Designing a minibinder against the sulfur carrier protein ThiS

The binder covers a largely hydrophobic stretch of beta strands, together with the loops at its edges, on the thiamine biosynthesis protein ThiS from a Candidatus Bathyarchaeota archaeon. All structures and binding changes described here come from computational prediction, and none has been measured.

Target sequence: MSKEERIQPVKIIIPKNEKSLRNLLKENNVLIQVKNGHRIVLMEGKSLTDLDQVIPLGKKIVVISFSVLGGG

Starting binder, 75 residues: SNELKEIIKNLLKALKNGELSSEEFRQALRALARIFKNNPKIRREAKKYLRDFIKELDKSDKEVIEILREIIKEQ

Predicted structure:
């Protein structure tokens, strides 16, 4: 999207209802970058890699963009 | 690099705005430090940036300073 021309290095997502990580990331326009490995997803300090896992209501997800992940 | 500085600034902003708890802030920094640990070039660069970032912080931000110092020690 045009408003993300500058890198948004940290995005915090709090789900309003229980849903899969995939849907949560899609709703927040970061799914592609997570699938491409350009962003990492953290919950309670653990990196999440299973897009089909269910994220409970109110659990904070921290999405971080870090150029080392994508290009080095 | 300046990207790491921006990540830490945004995490701190989220902490001060109440979007992150102190525990969540610490956990996010520890996750980043694991990436640094596996990449020696990045680890050295990150230590330098964290030390410089601490110098820019208001001394009233004691908890933040303590967390950052802890992360530096782990490197």
């Amino acid at each position: 999207m045009s408003k993300e021309e500058r890198i948004q290095p940290v995005k915090i997502i709090i789900p309003k209802n229980e849903k899969s990580l995939r849907n949560l990331l899609k709703e927040n326009n970061v799914l592609i970058q997570v699938k491409n490995g350009h962003r990492i997803v953290l919950m309670e300090g653990k990196s999440l890699t299973d897009l089909d896992q269910v994220i409970p209501l109110g659990k904070k997800i921290v999405v971080i963009s870090f150029s080392v992940l994508g290009g080095g | 690099s300046n990207e790491l500085k921006e990540i830490i600034k945004n995490l701190l902003k989220a902490l001060k705005n109440g979007e992150l708890s102190s525990e969540e802030f610490r956990q996010a920094l520890r996750a980043l430090a694991r990436i640094f640990k596996n990449n020696p070039k990045i680890r050295r660069e990150a230590k330098k940036y964290l030390r410089d970032f601490i110098k820019e912080l208001d001394k009233s931000d004691k908890e933040v300073i303590e967390i950052l110092r802890e992360i530096i020690k782990e490197q």

In the starting model, binder helix 1 lies across target Pro9, Val10, Ile64, Phe66 and Ser67. The following loop meets target Ile12 and Lys60, and helix 2 covers a patch that includes target Ile40, Leu42, Glu44 and Gly45. Every swap is in the binder, and each candidate is built from the best design so far and compared with it.

Candidate 1. The swaps p.Glu6Asp and p.Ile7Tyr both fall in helix 1, where Glu6 grazes target Pro9 and Ile7 rests against target Pro9, Ile64 and Phe66. If this pair is tested, it is predicted to come out far behind the starting design. The model cannot place the binder reliably, so there are no new contacts to read. Tyrosine may be too bulky here, but its effect cannot be separated from that of the aspartate.

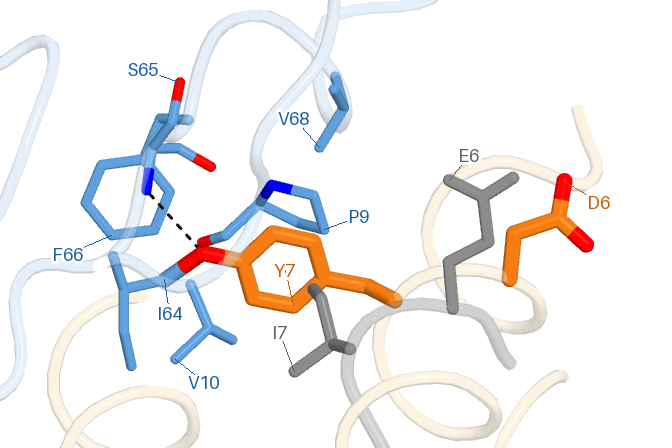
Binder swaps p.Glu6Asp and p.Ile7Tyr, with old side chains in gray, new ones in orange and target residues, including Pro9, Ile64 and Phe66, in blue. Here and below, any dashes link polar atoms that lie close in one sampled model; the discussion ignores those that don't recur across predictions.

Candidate 2. In helix 4, p.Lys73Arg replaces a lysine that has no lasting contact with ThiS. The predicted effect on binding to the target is essentially nil, and the starting design stays. Arginine keeps the positive charge and likewise makes no stable contact. Binder Leu32 loses touch with target Ile64, at no evident cost.

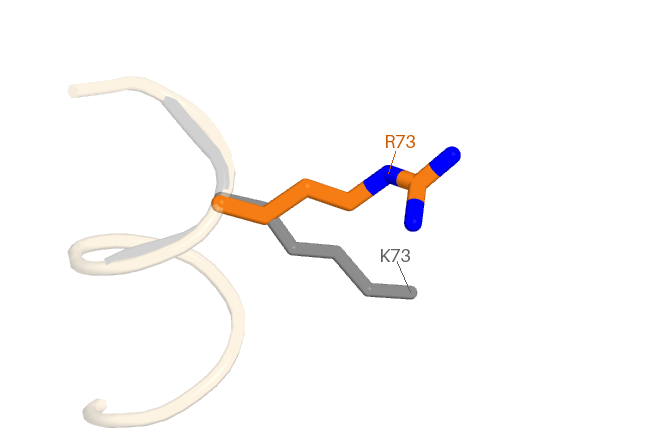
The p.Lys73Arg site, with the old binder overlaid on the new pose and no target residue near enough to draw.

Candidate 3. The swap p.Ile7Leu rearranges the helix 1 side chain that meets target Pro9, Ile64 and Phe66. It is computed to be neutral for binding and is not kept. Leucine holds on to target Pro9 and Ile64 but gives up Phe66, which suggests that this position need not reach the aromatic ring.

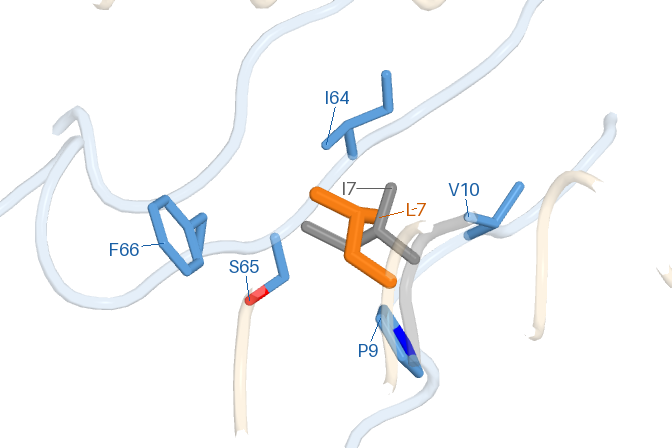
Binder p.Ile7Leu beside target Pro9, Ile64 and Phe66.

Candidate 4. In helix 2, p.Leu32Tyr replaces a leucine that sits against target Ile64. Predicted binding strength for this variant seems lower than for the starting design, so leucine stays. The tyrosine contacts target Phe66 instead, and binder Glu3 picks up target Val68. The larger ring probably fits poorly over the strand, and the loop contacts do not appear to compensate.

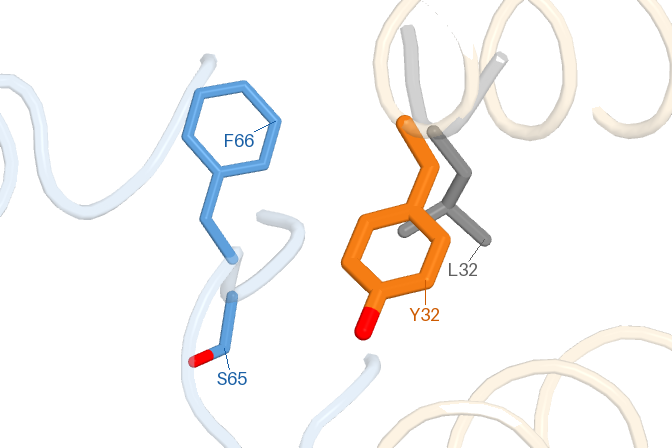
Binder p.Leu32Tyr near target Ser65 and Phe66, with the old binder overlaid on the new pose.

Candidate 5. Here p.Ile7Leu is joined by p.Asn10Gln in helix 1. Binder Ile7 touches target Pro9, Ile64 and Phe66, while binder Asn10 lies on target Pro9 and Val10. Carrying both, the design is expected to bind more weakly than the starting one, and the pair is dropped. Leucine again misses target Phe66, and glutamine keeps the partners of asparagine. Since the leucine alone is neutral, the longer amide or the combination is the likely cause, though the contacts do not show why.

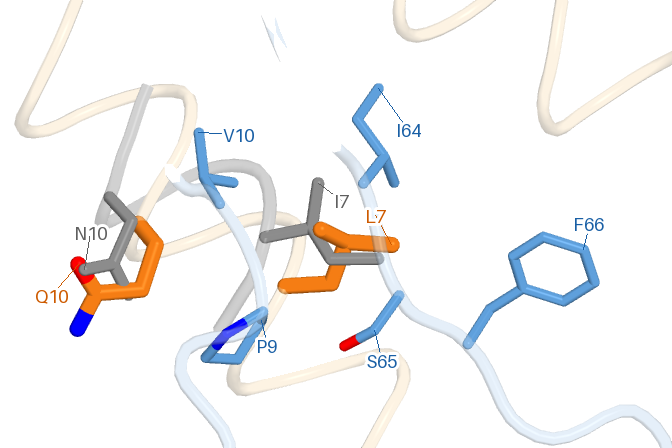
Binder p.Ile7Leu and p.Asn10Gln with target Pro9, Val10, Ile64 and Phe66.

Candidate 6. In the loop between helices 1 and 2, p.Leu20Tyr replaces a leucine nestled against target Ile12. In a test, the predictions say, it should fall far behind the starting design. No dependable bound arrangement emerges. A plausible reading is that a large ring with a polar tip cannot fit the space that suits leucine.

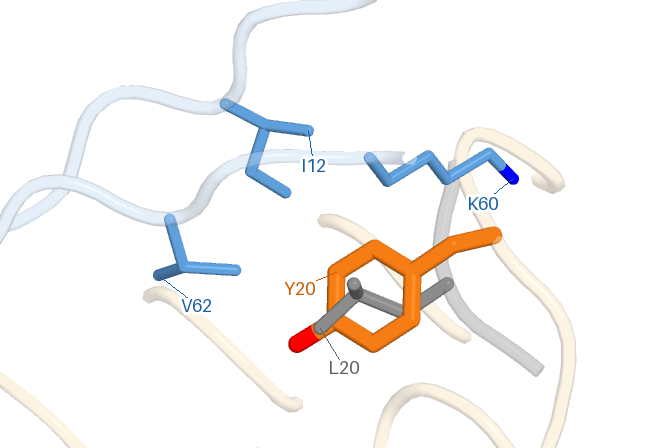
Binder p.Leu20Tyr among target Ile12, Lys60 and Val62.

Candidate 7. The swap p.Leu20Val shortens the same loop residue, the partner of target Ile12. It is predicted to be unfavorable for binding, and leucine is retained. Valine only brushes target Ile12 and Lys60. Taken with the tyrosine result, this points to a size requirement, with valine too short to make full hydrophobic contact.

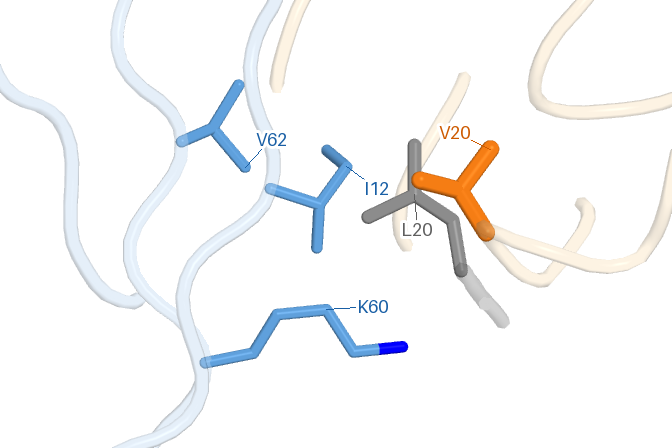
Binder p.Leu20Val among target Ile12, Lys60 and Val62.

Candidate 8. In helix 2, p.Ala31Gly removes a methyl group that rests on target Leu42. Modelled binding strength seems higher than for the starting design, making this the best design so far. Glycine makes only glancing contact with target Leu42 and Gly45. It usually costs a helix some stability, so the gain may mean that space is tight and the helix settles better without a side chain here.

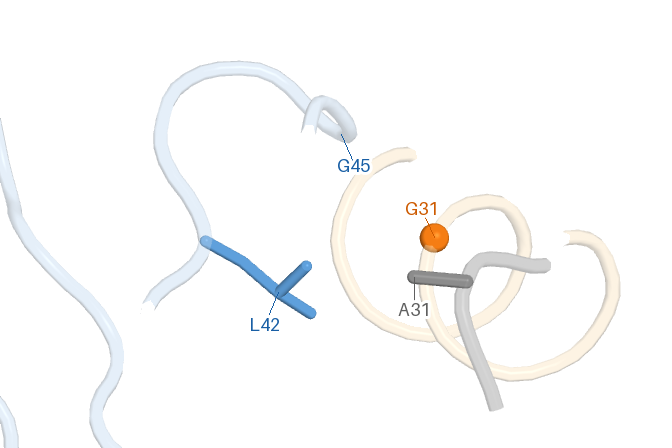
Binder p.Ala31Gly opposite target Leu42 and Gly45.

Candidate 9. The swaps p.Gln27Met and p.Gly31Met alter helix 2, where Gln27 contacts target Glu44 and Gly31 skims target Leu42 and Gly45. With both methionines, the binder is predicted to be weaker than the best design so far, and neither is kept. Binder Met27 meets target Glu44 and Gly45, and binder Met31 meets target Leu42 and Ser47. Contacts also appear with target Val68 and Leu69, but binder Arg34 loses its hydrogen bond to the backbone of target Gly45. Bulk at position 31 may shift the helix, although either swap could contribute.

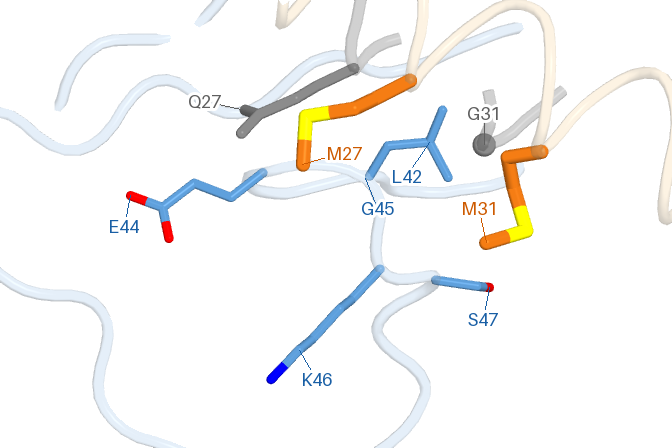
Binder p.Gln27Met and p.Gly31Met with target Leu42, Glu44, Gly45 and Ser47.

Candidate 10. The swap p.Asn10Ser trims the helix 1 residue lying on target Pro9 and Val10. If tested, it is expected to finish level with the best design so far, so asparagine stays. Serine retains only target Val10. A smaller polar side chain seems adequate here.

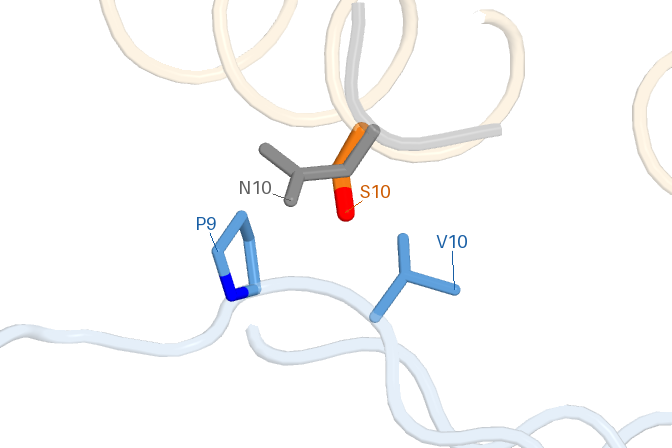
Binder p.Asn10Ser next to target Pro9 and Val10.

Candidate 11. This candidate combines p.Glu6Leu in helix 1 with p.Gln27Asp in helix 2. The old glutamate lightly touches target Pro9, and the old glutamine leans on target Glu44. Against ThiS, the pair has no clear computed effect and is not carried forward. Leucine makes fuller contact with target Pro9, while aspartate stays on target Glu44. The extra hydrophobic contact seems to bring little, unless the swaps offset each other.

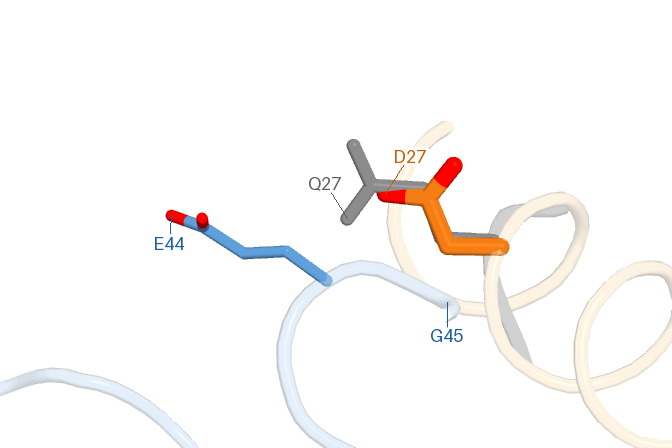
Binder p.Gln27Asp next to target Glu44 and Gly45.

Candidate 12. The swap p.Ala28Thr changes a helix 2 residue that just reaches target Leu42, and p.Arg43Leu changes a helix 3 residue with no persistent target contact. Together they are predicted to be favorable for binding, and both join Gly31 in the best design so far. Threonine lightly touches target Leu42, Gly45, Val62 and Ile64, and binder Leu32 gains target Leu42. Binder Leu43 stays out of the interface. Threonine may fill a shallow gap, or leucine may steady the binder's fold, but neither is tried alone.

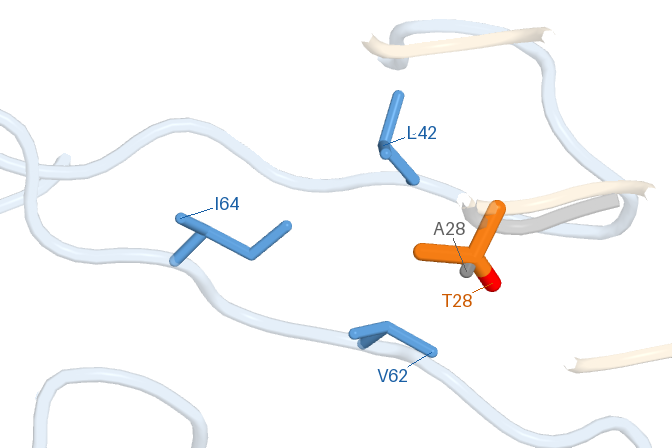
Binder p.Ala28Thr facing target Leu42, Val62 and Ile64.

Candidate 13. The swap p.Glu19Asp shortens a loop residue whose backbone forms a hydrogen bond with target Lys60. Computed binding strength seems level with that of the best design so far, and glutamate stays. Aspartate makes the same bond, probably because a main-chain interaction depends little on side-chain length.

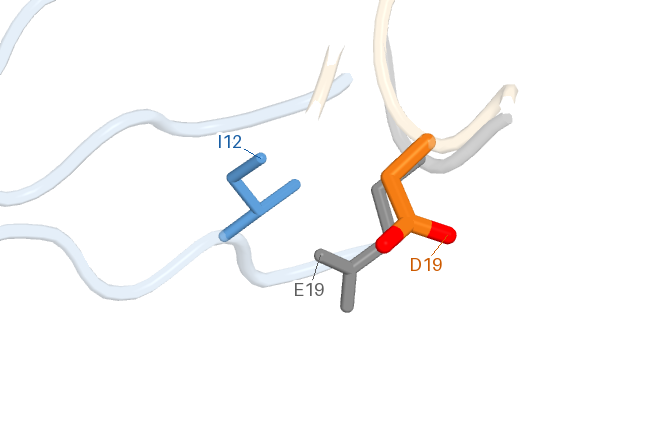
Binder p.Glu19Asp with target Ile12.

Candidate 14. In helix 2, p.Gly31Tyr puts an aromatic ring where glycine now only grazes target Gly45. Carrying it, the binder is probably weaker than the best design so far, according to the prediction, so glycine stays. Tyrosine reaches target Ile40, Leu42 and Ser47. However, binder Leu32 loses target Leu42, and binder Arg34 loses its hydrogen bond to target Gly45. As in the methionine pair, a large residue here appears to make its own contacts at its neighbors' expense.

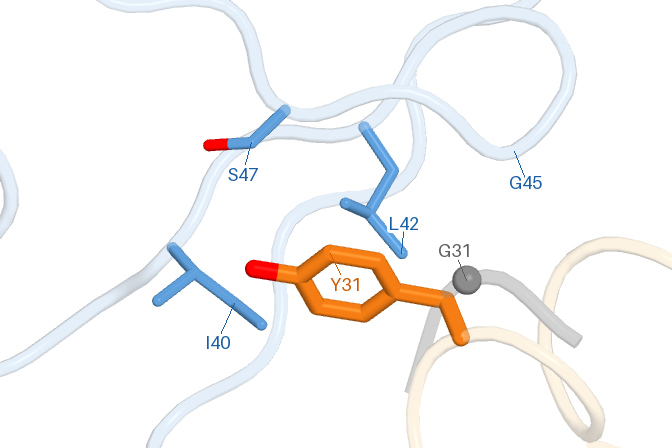
Binder p.Gly31Tyr with target Ile40, Leu42, Gly45 and Ser47.

Candidate 15. Now p.Gln27Asp is made alone, at the helix 2 position touching target Glu44. On testing, it should come out even with the best design so far by the model's estimate, and it is not adopted. Aspartate keeps the contact. Bringing two acidic residues together carries no evident penalty, perhaps because their charges remain exposed to water.

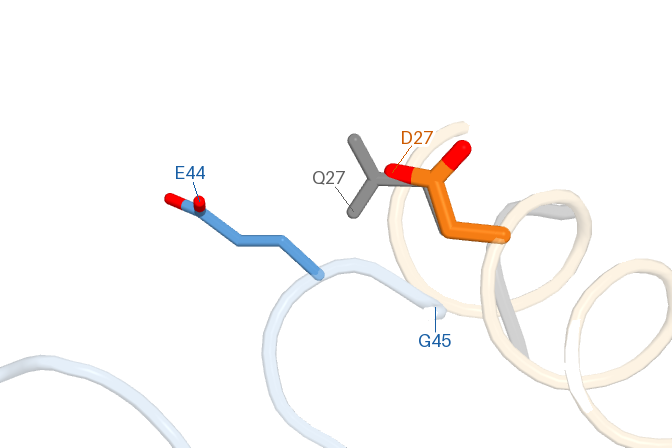
Binder p.Gln27Asp alongside target Glu44 and Gly45.

Candidate 16. The swap p.Ile7Val takes one carbon from the helix 1 residue that now contacts target Ile64 and Phe66. Its predicted effect on binding to ThiS is favorable, and valine enters the best design so far. Valine touches only target Ile64, and binder Glu3 no longer rests against target Ser67, though it still hydrogen bonds to that residue's backbone. These losses do not explain the gain. With leucine neutral in an earlier design, a more compact side chain may simply seat the helix more comfortably.

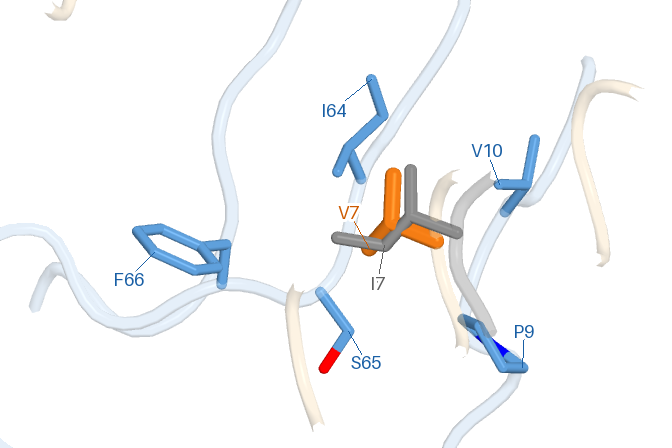
Binder p.Ile7Val beside target Pro9, Ile64 and Phe66.

Candidate 17. In the loop after helix 2, p.Asn39Ser replaces a residue with no regular partner on ThiS. It is modelled as neutral for binding and is left out. Serine finds no partner either, as seems reasonable for an exchange of small polar residues outside the interface.

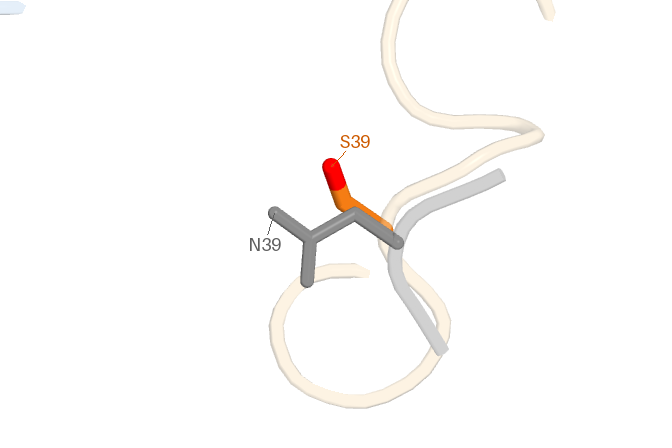
The p.Asn39Ser site, with no target residue near enough to draw.

Candidate 18. The swaps p.Gln27Asp and p.Phe36Leu both lie in helix 2, where Gln27 meets target Glu44 and Phe36 meets target Phe66. Predicted binding strength seems lower than for the best design so far, and the pair is dropped. Both new residues keep those partners, but binder Leu32 trades target Leu42 and Ile64 for Phe66. Binder Thr28 and Ile42 gain contact with target Val62 and Val68, respectively. Because the aspartate alone is neutral in the preceding design, suspicion falls on the loss of the ring, which may help hold binder Leu32 over the strands.

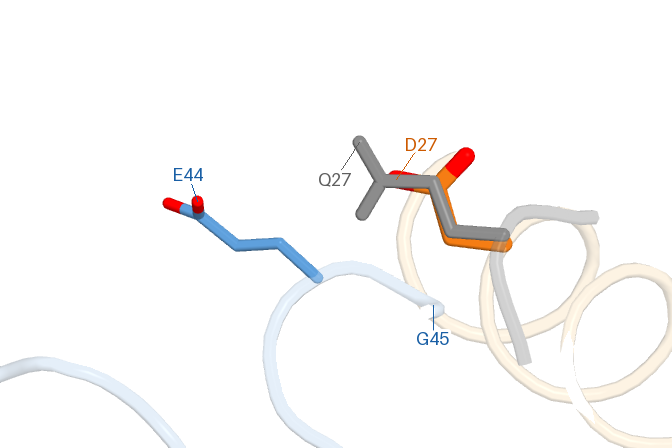
Binder p.Gln27Asp near target Glu44 and Gly45.

The best design overall is candidate 16, which carries p.Ile7Val, p.Ala28Thr, p.Ala31Gly and p.Arg43Leu. It is predicted to bind far better than the starting design, and its interface is modelled with confidence.

Final binder: SNELKEVIKNLLKALKNGELSSEEFRQTLRGLARIFKNNPKILREAKKYLRDFIKELDKSDKEVIEILREIIKEQ

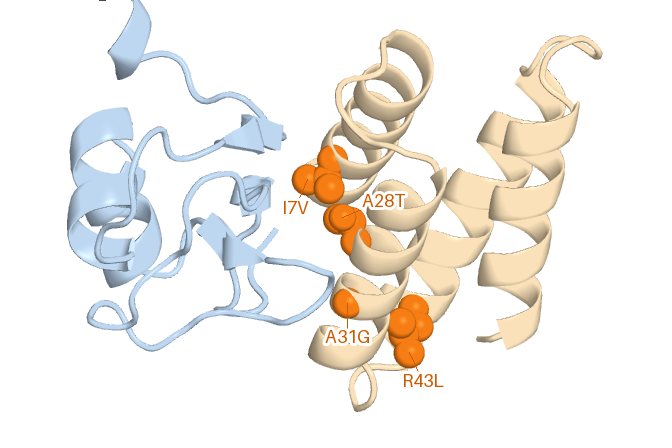
The whole final complex, with ThiS in pale blue, the binder in pale orange and side chains that differ from the start as orange spheres.

The predictions favor a binder that covers the ThiS strands with modestly sized aliphatic side chains. Binder Val7 sits on target Ile64, Leu11 on target Val10, Leu20 on target Ile12, and Leu32 on target Leu42 and Ile64. Binder Phe36 meets target Phe66 and is probably best left aromatic. Glycine is the preferred residue among those tried at binder position 31, while Thr28 and Leu43 are supported only as a pair.

Polar residues border this core. Binder Glu3 hydrogen bonds to the backbone of target Ser67, and target Lys60 forms a salt bridge with binder Glu24 and a hydrogen bond with the backbone of binder Glu19. Binder Glu3, Leu11 and Glu24 are never varied, so their roles rest on the modelled structure alone. The binder tolerates serine at position 10 and aspartate at 19 or 27, without predicted gain.

The predictions argue against tyrosine at binder positions 20, 31 and 32, and against valine at 20. Evidence from paired swaps also cautions against tyrosine at 7, glutamine at 10, methionine at 31 and leucine at 36. On this surface, they favor side chains that fit without displacing their neighbors over larger ones that merely touch more of the target.